# Fitting an antibody to a DUF2442 protein

A site made of exposed strands and an adjoining helix poses a mixed chemical problem. Oily side chains lie among polar and charged ones, and a binder has to cover the former without stripping water from the latter and offering nothing in return. Here the site belongs to a DUF2442 domain-containing protein from Bacillota, and the binder is an antibody Fv.

Target sequence: MAKISYVATCADPEGGTLGTLLDIHFHNGQVLLLSLKSKQDDPDFLRLYRNGKLSFPETDGEGIYWRDGPRLSLSEVMEMARET

Starting antibody: VH: QVQLVQSGAEVKKPGASVKVSCKASGYTSTYALIHWVRQAPGQGLEWMGTIFVDLGYPNYAQKFQGRVSMTRDTSTSTVYMELSSLRYEDTAVYYCAREELEKSGDMFVLPREYRFYWGQGTLVTVSS VL: QSVLTQPASVSGSPGQSITISCTGTSSDVGNYPNISWYQQHPGKAPKLMIYEVDKRPSGVSSRFSGSKSGNTASLTISGLQAEDEADYYCFSYIGILKGVFGGGTKLTVL

Backbone model:
């Protein structure tokens, strides 16, 4: 599996409470658009949303994380993508 | 041959809305982004927003948030950009541009033969 | 949202090479692999010349090349011709649904 190069966010009008889509770019040029709708009841993600921090994900190549917040591993990202 | 044909020029009063259409034909991929870009007279290009046609996901530049709406009608291969509460400074040529993607599993990739096309532009004049 | 910095104008003589710069930050150029360049003649729609920093679409002359170093992307035109006189814009994709243009550069062929 190629490593994550960078991640951006954009609005997801059908994405429930969080309303956020992750725009995930891999080093091999592939792009995954991942809705965060499945996290709409997760207290860590709701806190990010309330604090205005949800739009600032980071990556170490192996996952996506938020400073002082949750982490999504690459396997979690791929599992979430298959559920939609 | 891919073509993007935009609706004709419009003259609007301040405070009105305008809806510009962009109809695509001759394409082979169903996965596309439509970018909306405007250019005021004598000025540079300004990105307004992008819609992922197949999924219907729009993303708007912050400057236009609350005034712009981008929608699509997949049955006619047409996307629309609507700009409301028009001001004199909204006088510009409005372009649509189509960027084709391929899907591989759950991922999107650029095709080996990259395809990017511009519409002819639509002049919108805001005048009393 | 920031505008990428391009020189307002550049000039060259037929047969010369010229380079147009596009400078941003790590958050809009340095970290992103997808930089594109557009050519626009007066009264015409723009035309894509370079995508993904250094790739040419089919039908674009090999006289056009692109590169990136640090926070600066560059478009180089070799063997300058009169028809190259146009406005040139860089665009940085910050995401698949999001990007930012440079301010544009007017190229004059003397």
């Amino acid at each position: 599996m190629a490593k994550i190069s960078y991640v951006a966010t954009c609005a997801d009008p059908e994405g429930g409470t969080l309303g956020t889509l992750l725009d995930i770019h891999f080093h091999n040029g592939q792009v995954l658009l991942l809705s965060l709708k499945s996290k709409q009841d997760d207290p860590d993600f709701l806190r990010l949303y309330r604090n205005g921090k949800l739009s600032f994900p980071e990556t170490d190549g192996e996952g996506i994380y938020w400073r002082d917040g949750p982490r999504l591993s690459l396997s979690e990202v791929m599992e979430m993508a298959r559920e939609t | 041959q891919v073509q993007l044909v935009q609706s004709g020029a419009e003259v609007k009063k301040p405070g009105a809305s305008v809806k510009v259409s962009c109809k695509a034909s001759g394409y082979t991929s169903t996965y596309a982004l439509i970018h909306w870009v405007r250019q005021a007279p004598g000025q540079g290009l300004e990105w307004m927003g992008t819609i992922f046609v197949d999924l219907g996901y729009p993303n708007y530049a912050q400057k236009f948030q609350g005034r712009v709406s981008m929608t699509r009608d997949t049955s006619t291969s047409t996307v629309y950009m609507e700009l409301s509460s028009l001001r004199y400074e909204d006088t510009a040529v409005y372009y649509c541009a189509r960027e084709e993607l391929e899907k591989s599993g759950d991922m999107f990739v650029l095709p080996r033969e990259y395809r990017f096309y511009w519409g002819q532009g639509t002049l919108v004049t805001v005048s009393s | 949202q920031s505008v990428l910095t391009q020189p307002a104008s550049v000039s060259g003589s037929p047969g010369q090479s010229i380079t147009i710069s596009c400078t941003g930050t790590s958050s809009d150029v340095g970290n992103y692999p997808n930089i594109s360049w557009y050519q626009q003649h007066p009264g015409k729609a723009p035309k894509l010349m370079i995508y993904e920093v250094d790739k040419r679409p089919s039908g674009v002359s090999s006289r056009f090349s692109g590169s990136k170093s640090g926070n600066t992307a560059s478009l180089t035109i070799s063997g300058l011709q009169a028809e190259d006189e146009a406005d040139y814009y860089c665009f940085s994709y910050i995401g698949i649904l999001k990007g930012v243009f440079g301010g544009g550069t007017k190229l004059t062929v003397l």

All structures and outcomes here come from computation, and none has been measured experimentally.

HC and LC mark the antibody's heavy and light chains, and residues without a prefix belong to the target. Numbering is sequential along each chain. Each mutant is made from, and compared with, the best design so far, called the incumbent.

At the start, the third HC loop lies against the strand running from Gln30 to Leu33. The second HC loop meets Cys10, Leu21 and Leu33, while LC loops reach Tyr6, Asp23 and their neighbours.

## HC L110P

Q: What happens when proline replaces HC Leu110 in the third HC loop?

A: HC L110P gives a predicted gain and joins the incumbent. The leucine has no lasting contact with the target, whereas the proline rests on Gly29. Its compact ring may suit the bare backbone of a glycine, and may also stiffen the loop.

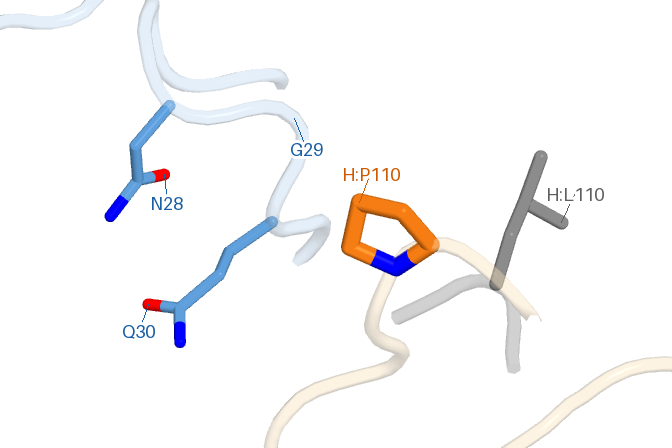
HC L110P beside Asn28, Gly29 and Gln30, with the old side chain gray, the new one orange and target residues blue. Each close-up shows one of several predicted models, with close polar atoms joined by dashes; the discussion ignores those that don't recur across predictions.

## HC Y57F

Q: Does the hydroxyl of HC Tyr57, in the second HC loop, matter?

A: HC Y57F is a predicted tie, so the incumbent stays. Phenylalanine keeps the packing against Pro13 and Leu21 and gives up Glu14, suggesting that the hydroxyl adds little.

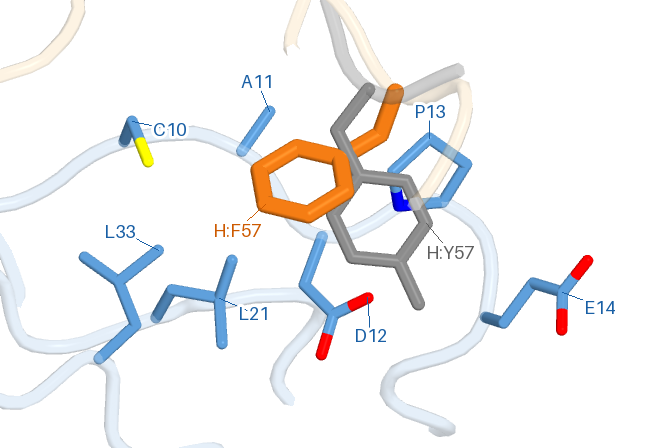
HC Y57F near Pro13, Glu14 and Leu21.

## LC G95R

Q: How does arginine fare in place of LC Gly95, in the third LC loop?

A: LC G95R brings a large predicted loss and is dropped. The glycine only grazes Tyr6, Ala8, Asp23 and His25. A long side chain may not fit there, but the mutant cannot be placed reliably on the target, so crowding is only an inference.

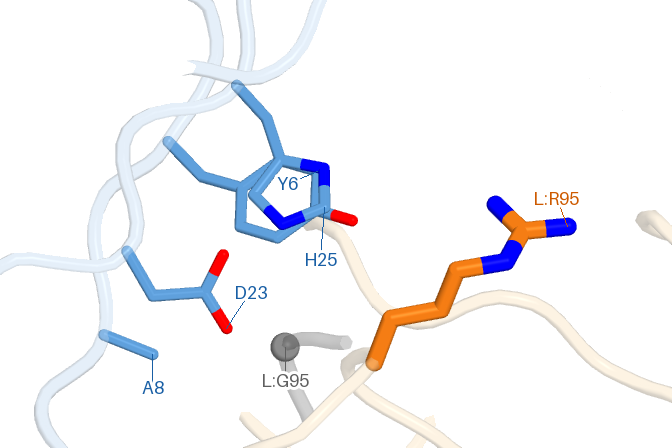
LC G95R laid onto the incumbent's pose, near Tyr6, Ala8, Asp23 and His25.

## HC M107I and LC N31R

Q: What comes of isoleucine at HC 107 together with arginine at LC 31?

A: The pair produces a large predicted loss, and neither is kept. In the incumbent, HC Met107 nestles against Phe26, Gln30 and Leu32, while LC Asn31 merely brushes Tyr6. The mutant's placement is too uncertain for contacts to show which substitution is responsible.

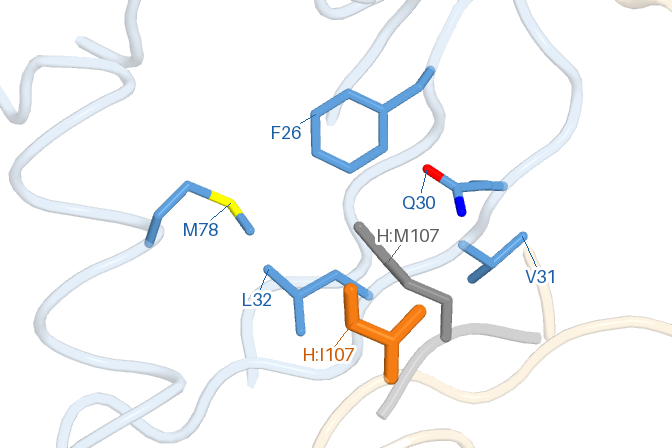
HC M107I with Phe26, Gln30, Leu32 and Met78.

## LC Y32I and LC G95D

Q: What if LC Tyr32 becomes isoleucine and LC Gly95 becomes aspartate?

A: A large predicted loss follows, and the incumbent stands. No trustworthy pose emerges. The isoleucine removes a ring that lies against Tyr6, and the aspartate would put negative charge near Asp23. Either could be costly.

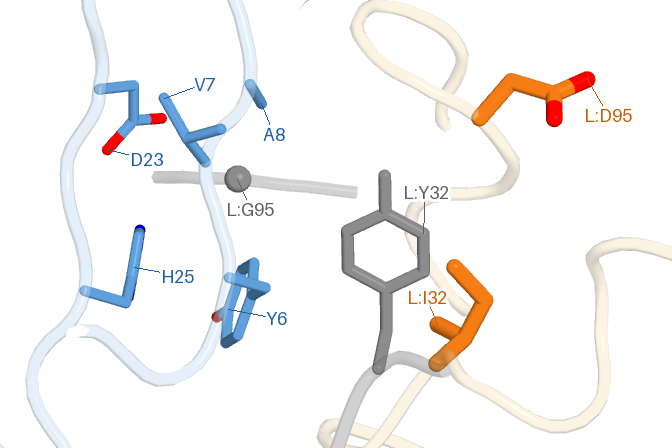
LC G95D and LC Y32I laid onto the incumbent's pose, near Tyr6, Asp23 and His25.

## LC I96T

Q: What does threonine do in place of LC Ile96, in the third LC loop?

A: LC I96T yields a large predicted gain and is carried forward. Isoleucine hydrogen-bonds to Asp23 through its backbone, but presses a hydrocarbon side chain against that acid. Threonine keeps the backbone bond and adds hydrogen bonds to Asp23 and His25. Its similar branched shape probably preserves the fit while the hydroxyl gives these polar groups a partner.

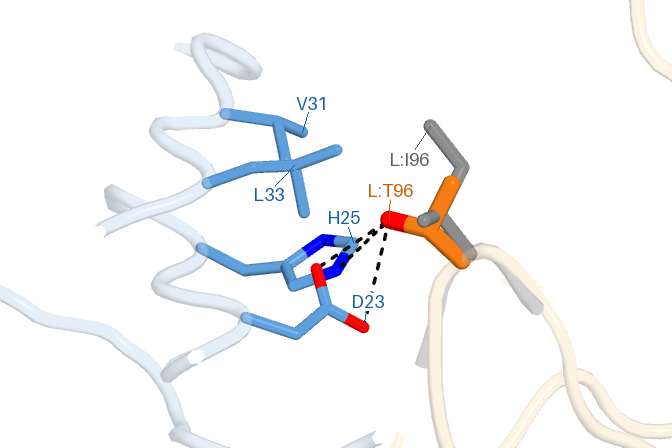
LC I96T beside Asp23, His25, Val31 and Leu33.

## HC M107I and LC P33N

Q: How does isoleucine at HC 107 fare alongside asparagine at LC 33?

A: This mutant shows a predicted loss and is set aside. HC Ile107 retains Gln30 but loses Phe26 and Leu32, perhaps because it lacks methionine's reach and flexibility. LC Asn33 also gives up the proline's contact with Tyr6, so the blame cannot be assigned to one substitution.

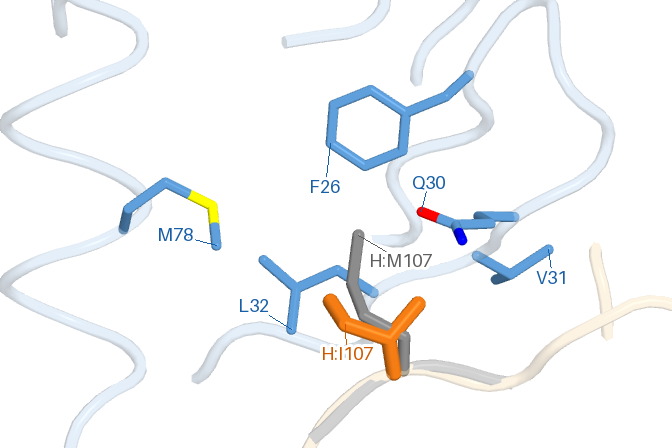
HC M107I among Phe26, Gln30, Val31, Leu32 and Met78.

## HC D106E

Q: What is the effect of lengthening HC Asp106 to glutamate?

A: HC D106E leaves the prediction about level and is not adopted. Aspartate skims Val31, Leu32 and Ala81, while glutamate settles against Ala81 in the helix. An acid may have little to gain from touching a methyl group.

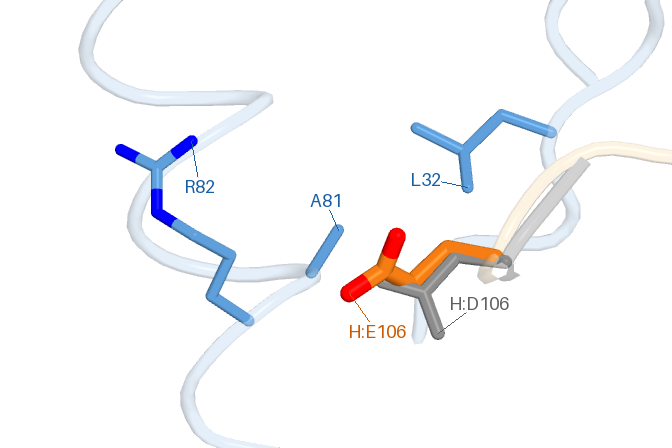
HC D106E near Leu32, Ala81 and Arg82.

## HC F52E and LC G95K

Q: What follows from glutamate at HC 52 and lysine at LC 95?

A: Together they cause a large predicted loss and are discarded. HC Glu52 loses the phenylalanine's packing with Leu33. LC Lys95 gains a backbone hydrogen bond to His25, HC Asp106 meets Ala81, and LC Leu97 meets Ala8. However, LC Thr96 loses its backbone bond to Asp23, LC Pro33 leaves Tyr6, and HC Tyr57 leaves Pro13. The new contacts apparently fail to repay the old ones.

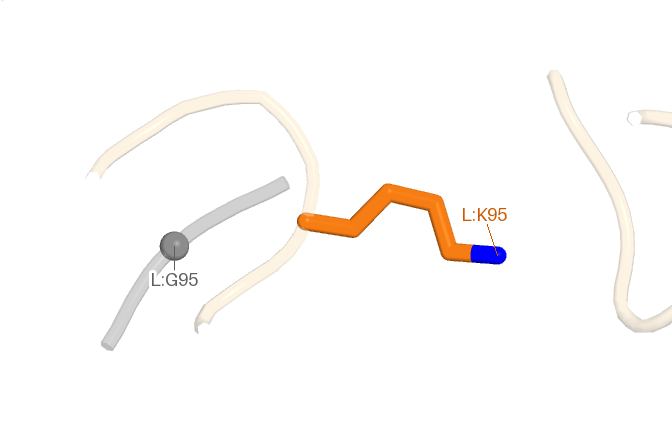
LC G95K, with the old binder laid onto the new pose and no target residue close enough to draw.

## LC T96M

Q: How does methionine compare with threonine at LC 96?

A: The predicted loss from LC T96M is large, so threonine stays. Methionine keeps the backbone bond to Asp23 and reaches Val31 and Leu33, but the side-chain bonds to Asp23 and His25 vanish and the pose shifts. As with isoleucine, oily packing seems a poor replacement for the hydroxyl.

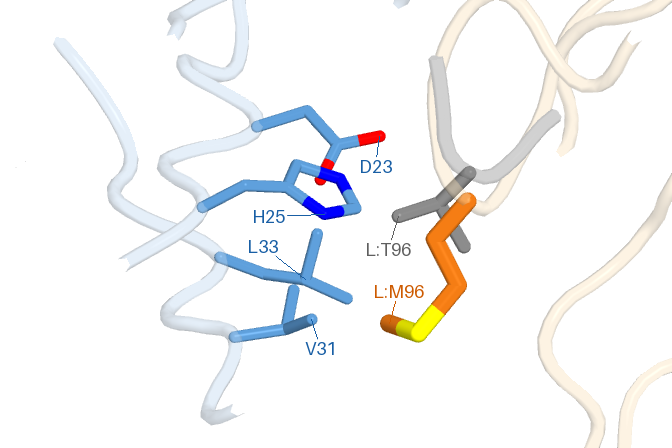
LC T96M with Asp23, His25, Val31 and Leu33.

## HC Y57L and HC D106L

Q: What happens with leucine at both HC 57 and HC 106?

A: The result is a predicted gain, and both enter the incumbent. HC Leu57 holds Pro13 but lets go of Leu21. HC Leu106 lies against Ala81 and Arg82, where the aspartate makes only glancing contact. Nonpolar packing along the helix is a plausible reason, though neither substitution is tested alone.

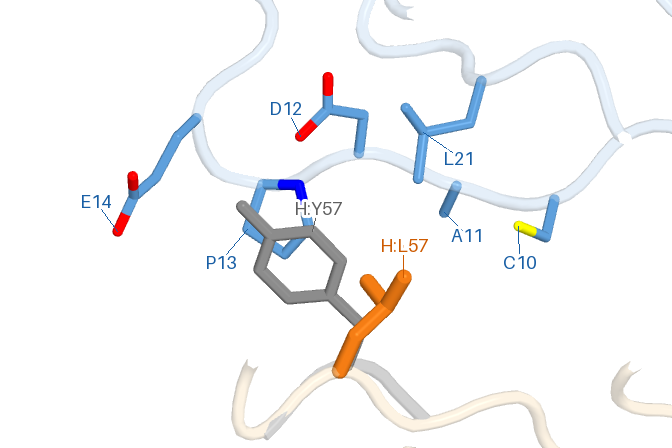
HC Y57L near Cys10, Pro13 and Leu21.

## HC F108R

Q: What does arginine do in place of HC Phe108, in the third HC loop?

A: HC F108R incurs a large predicted loss and is rejected. The backbone-to-backbone hydrogen bond with Val31 survives, but side-chain packing moves from Leu33 to Val31. A ring probably covers this oily patch better than a flexible, charged chain does.

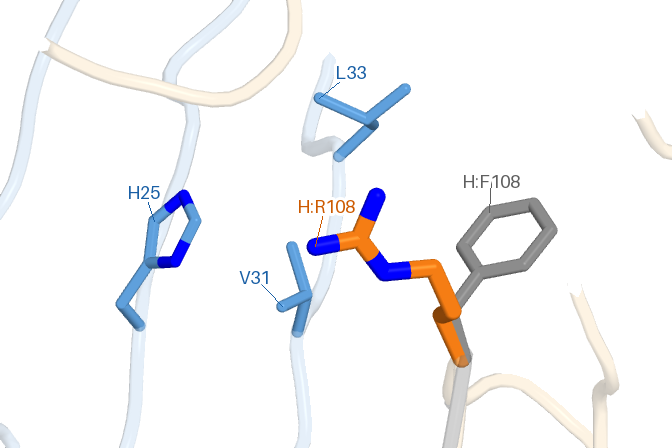
HC F108R beside His25, Val31 and Leu33.

## HC F52Y and HC L106Y

Q: What happens with tyrosine at both HC 52 and HC 106?

A: The incumbent is retained, because this mutant suffers a large predicted loss. HC Tyr52 still touches Leu33, and HC Tyr106 keeps Ala81 while trading Arg82 for Leu32. These modest contact changes do not explain the size of the loss.

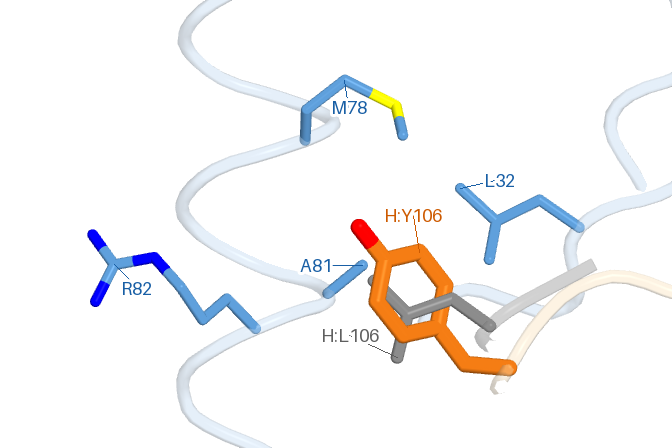
HC L106Y with Leu32, Met78, Ala81 and Arg82.

## LC L97M

Q: How does methionine fare in place of LC Leu97?

A: LC L97M makes essentially no predicted difference, and leucine remains. Both side chains sit against Cys10, which seems to accept either nonpolar shape.

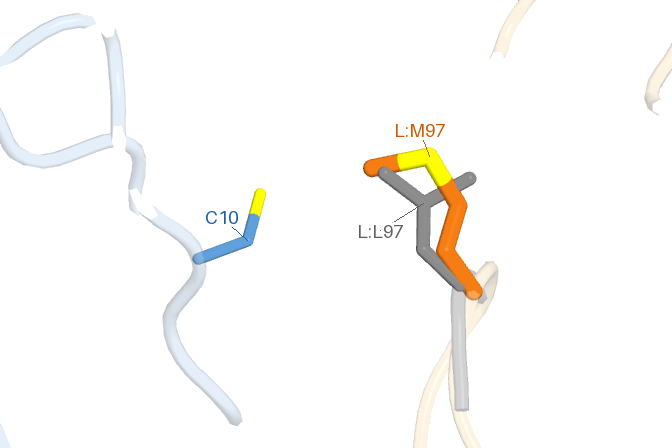
LC L97M beside Cys10.

## HC L106F and LC L97R

Q: What comes of phenylalanine at HC 106 with arginine at LC 97?

A: A large predicted loss rules this mutant out. HC Phe106 adds Met78 to the contacts with Ala81 and Arg82. LC Arg97 leaves Cys10 and only brushes Ala8, Thr9 and Ser55, while neighbouring LC Thr96 loses its side-chain bonds to Asp23 and His25. That disruption may explain the loss, but a cost from the HC ring cannot be excluded.

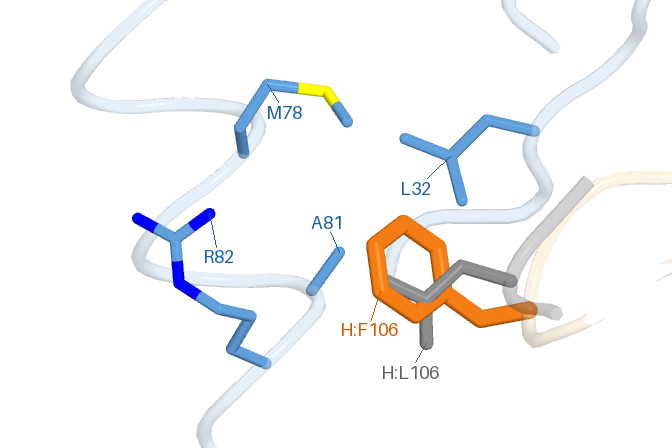
HC L106F near Leu32, Met78, Ala81 and Arg82.

## LC G95Y

Q: What does tyrosine do in place of LC Gly95?

A: LC G95Y leads to a large predicted loss, so glycine stays. The ring meets His25 and Val31, and LC Leu97 picks up Tyr6. Meanwhile LC Pro33 loses Tyr6, and LC Thr96 loses its backbone bond to Asp23 and its bond to His25. Making room for the ring appears to displace the adjacent threonine.

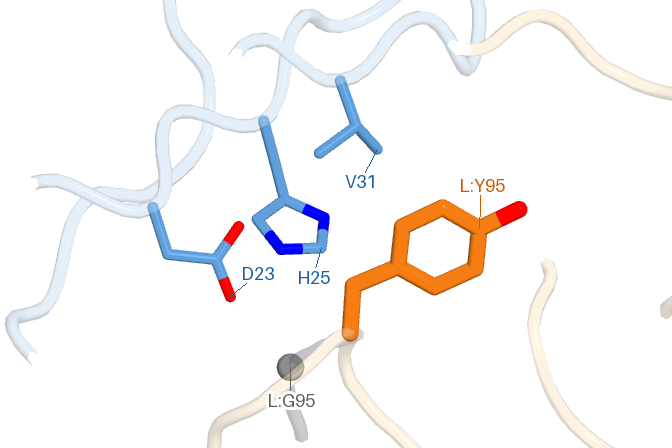
LC G95Y near Asp23, His25 and Val31, with the old binder laid onto the new pose.

## The resulting design

The best design carries HC Y57L, HC D106L, HC L110P and LC I96T. It shows a large predicted gain over the start, and its interface is modelled with confidence.

Final antibody: VH: QVQLVQSGAEVKKPGASVKVSCKASGYTSTYALIHWVRQAPGQGLEWMGTIFVDLGLPNYAQKFQGRVSMTRDTSTSTVYMELSSLRYEDTAVYYCAREELEKSGLMFVPPREYRFYWGQGTLVTVSS VL: QSVLTQPASVSGSPGQSITISCTGTSSDVGNYPNISWYQQHPGKAPKLMIYEVDKRPSGVSSRFSGSKSGNTASLTISGLQAEDEADYYCFSYIGTLKGVFGGGTKLTVL

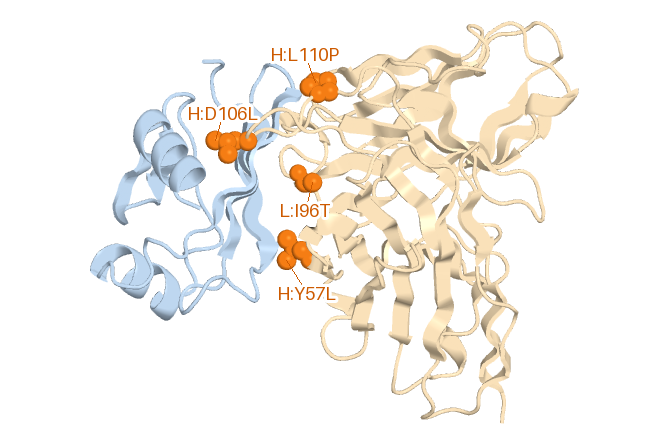
The whole final complex, with the target pale blue, the binder pale orange and side chains that differ from the start as orange spheres.

## What this target wants

The predictions favor a small hydrogen-bonding side chain facing Asp23 and His25, as LC Thr96 provides, over isoleucine or methionine. Beside it they favor glycine at LC 95, and leucine or methionine at LC 97 against Cys10. LC Tyr32 and LC Pro33 cover Tyr6.

On the HC side, the favored surface is mostly nonpolar. HC Phe108 pairs its backbone with Val31 and joins HC Phe52 over Leu33. HC Met107 reaches Phe26, Gln30, Leu32 and Met78, HC Val109 meets Gln30, and HC Pro110 rests on Gly29. Leucines at HC 57 and HC 106, favored as a pair, cover Pro13 and the helix.

The predictions argue against bulk at LC 95 and arginine at HC 108. Less certainly, because they appear only in paired substitutions, they disfavor isoleucine at HC 107, rings at HC 106, and charge at HC 52 or LC 97. Extra packing does not appear to pay when it costs the hydrogen bonds to Asp23 and His25.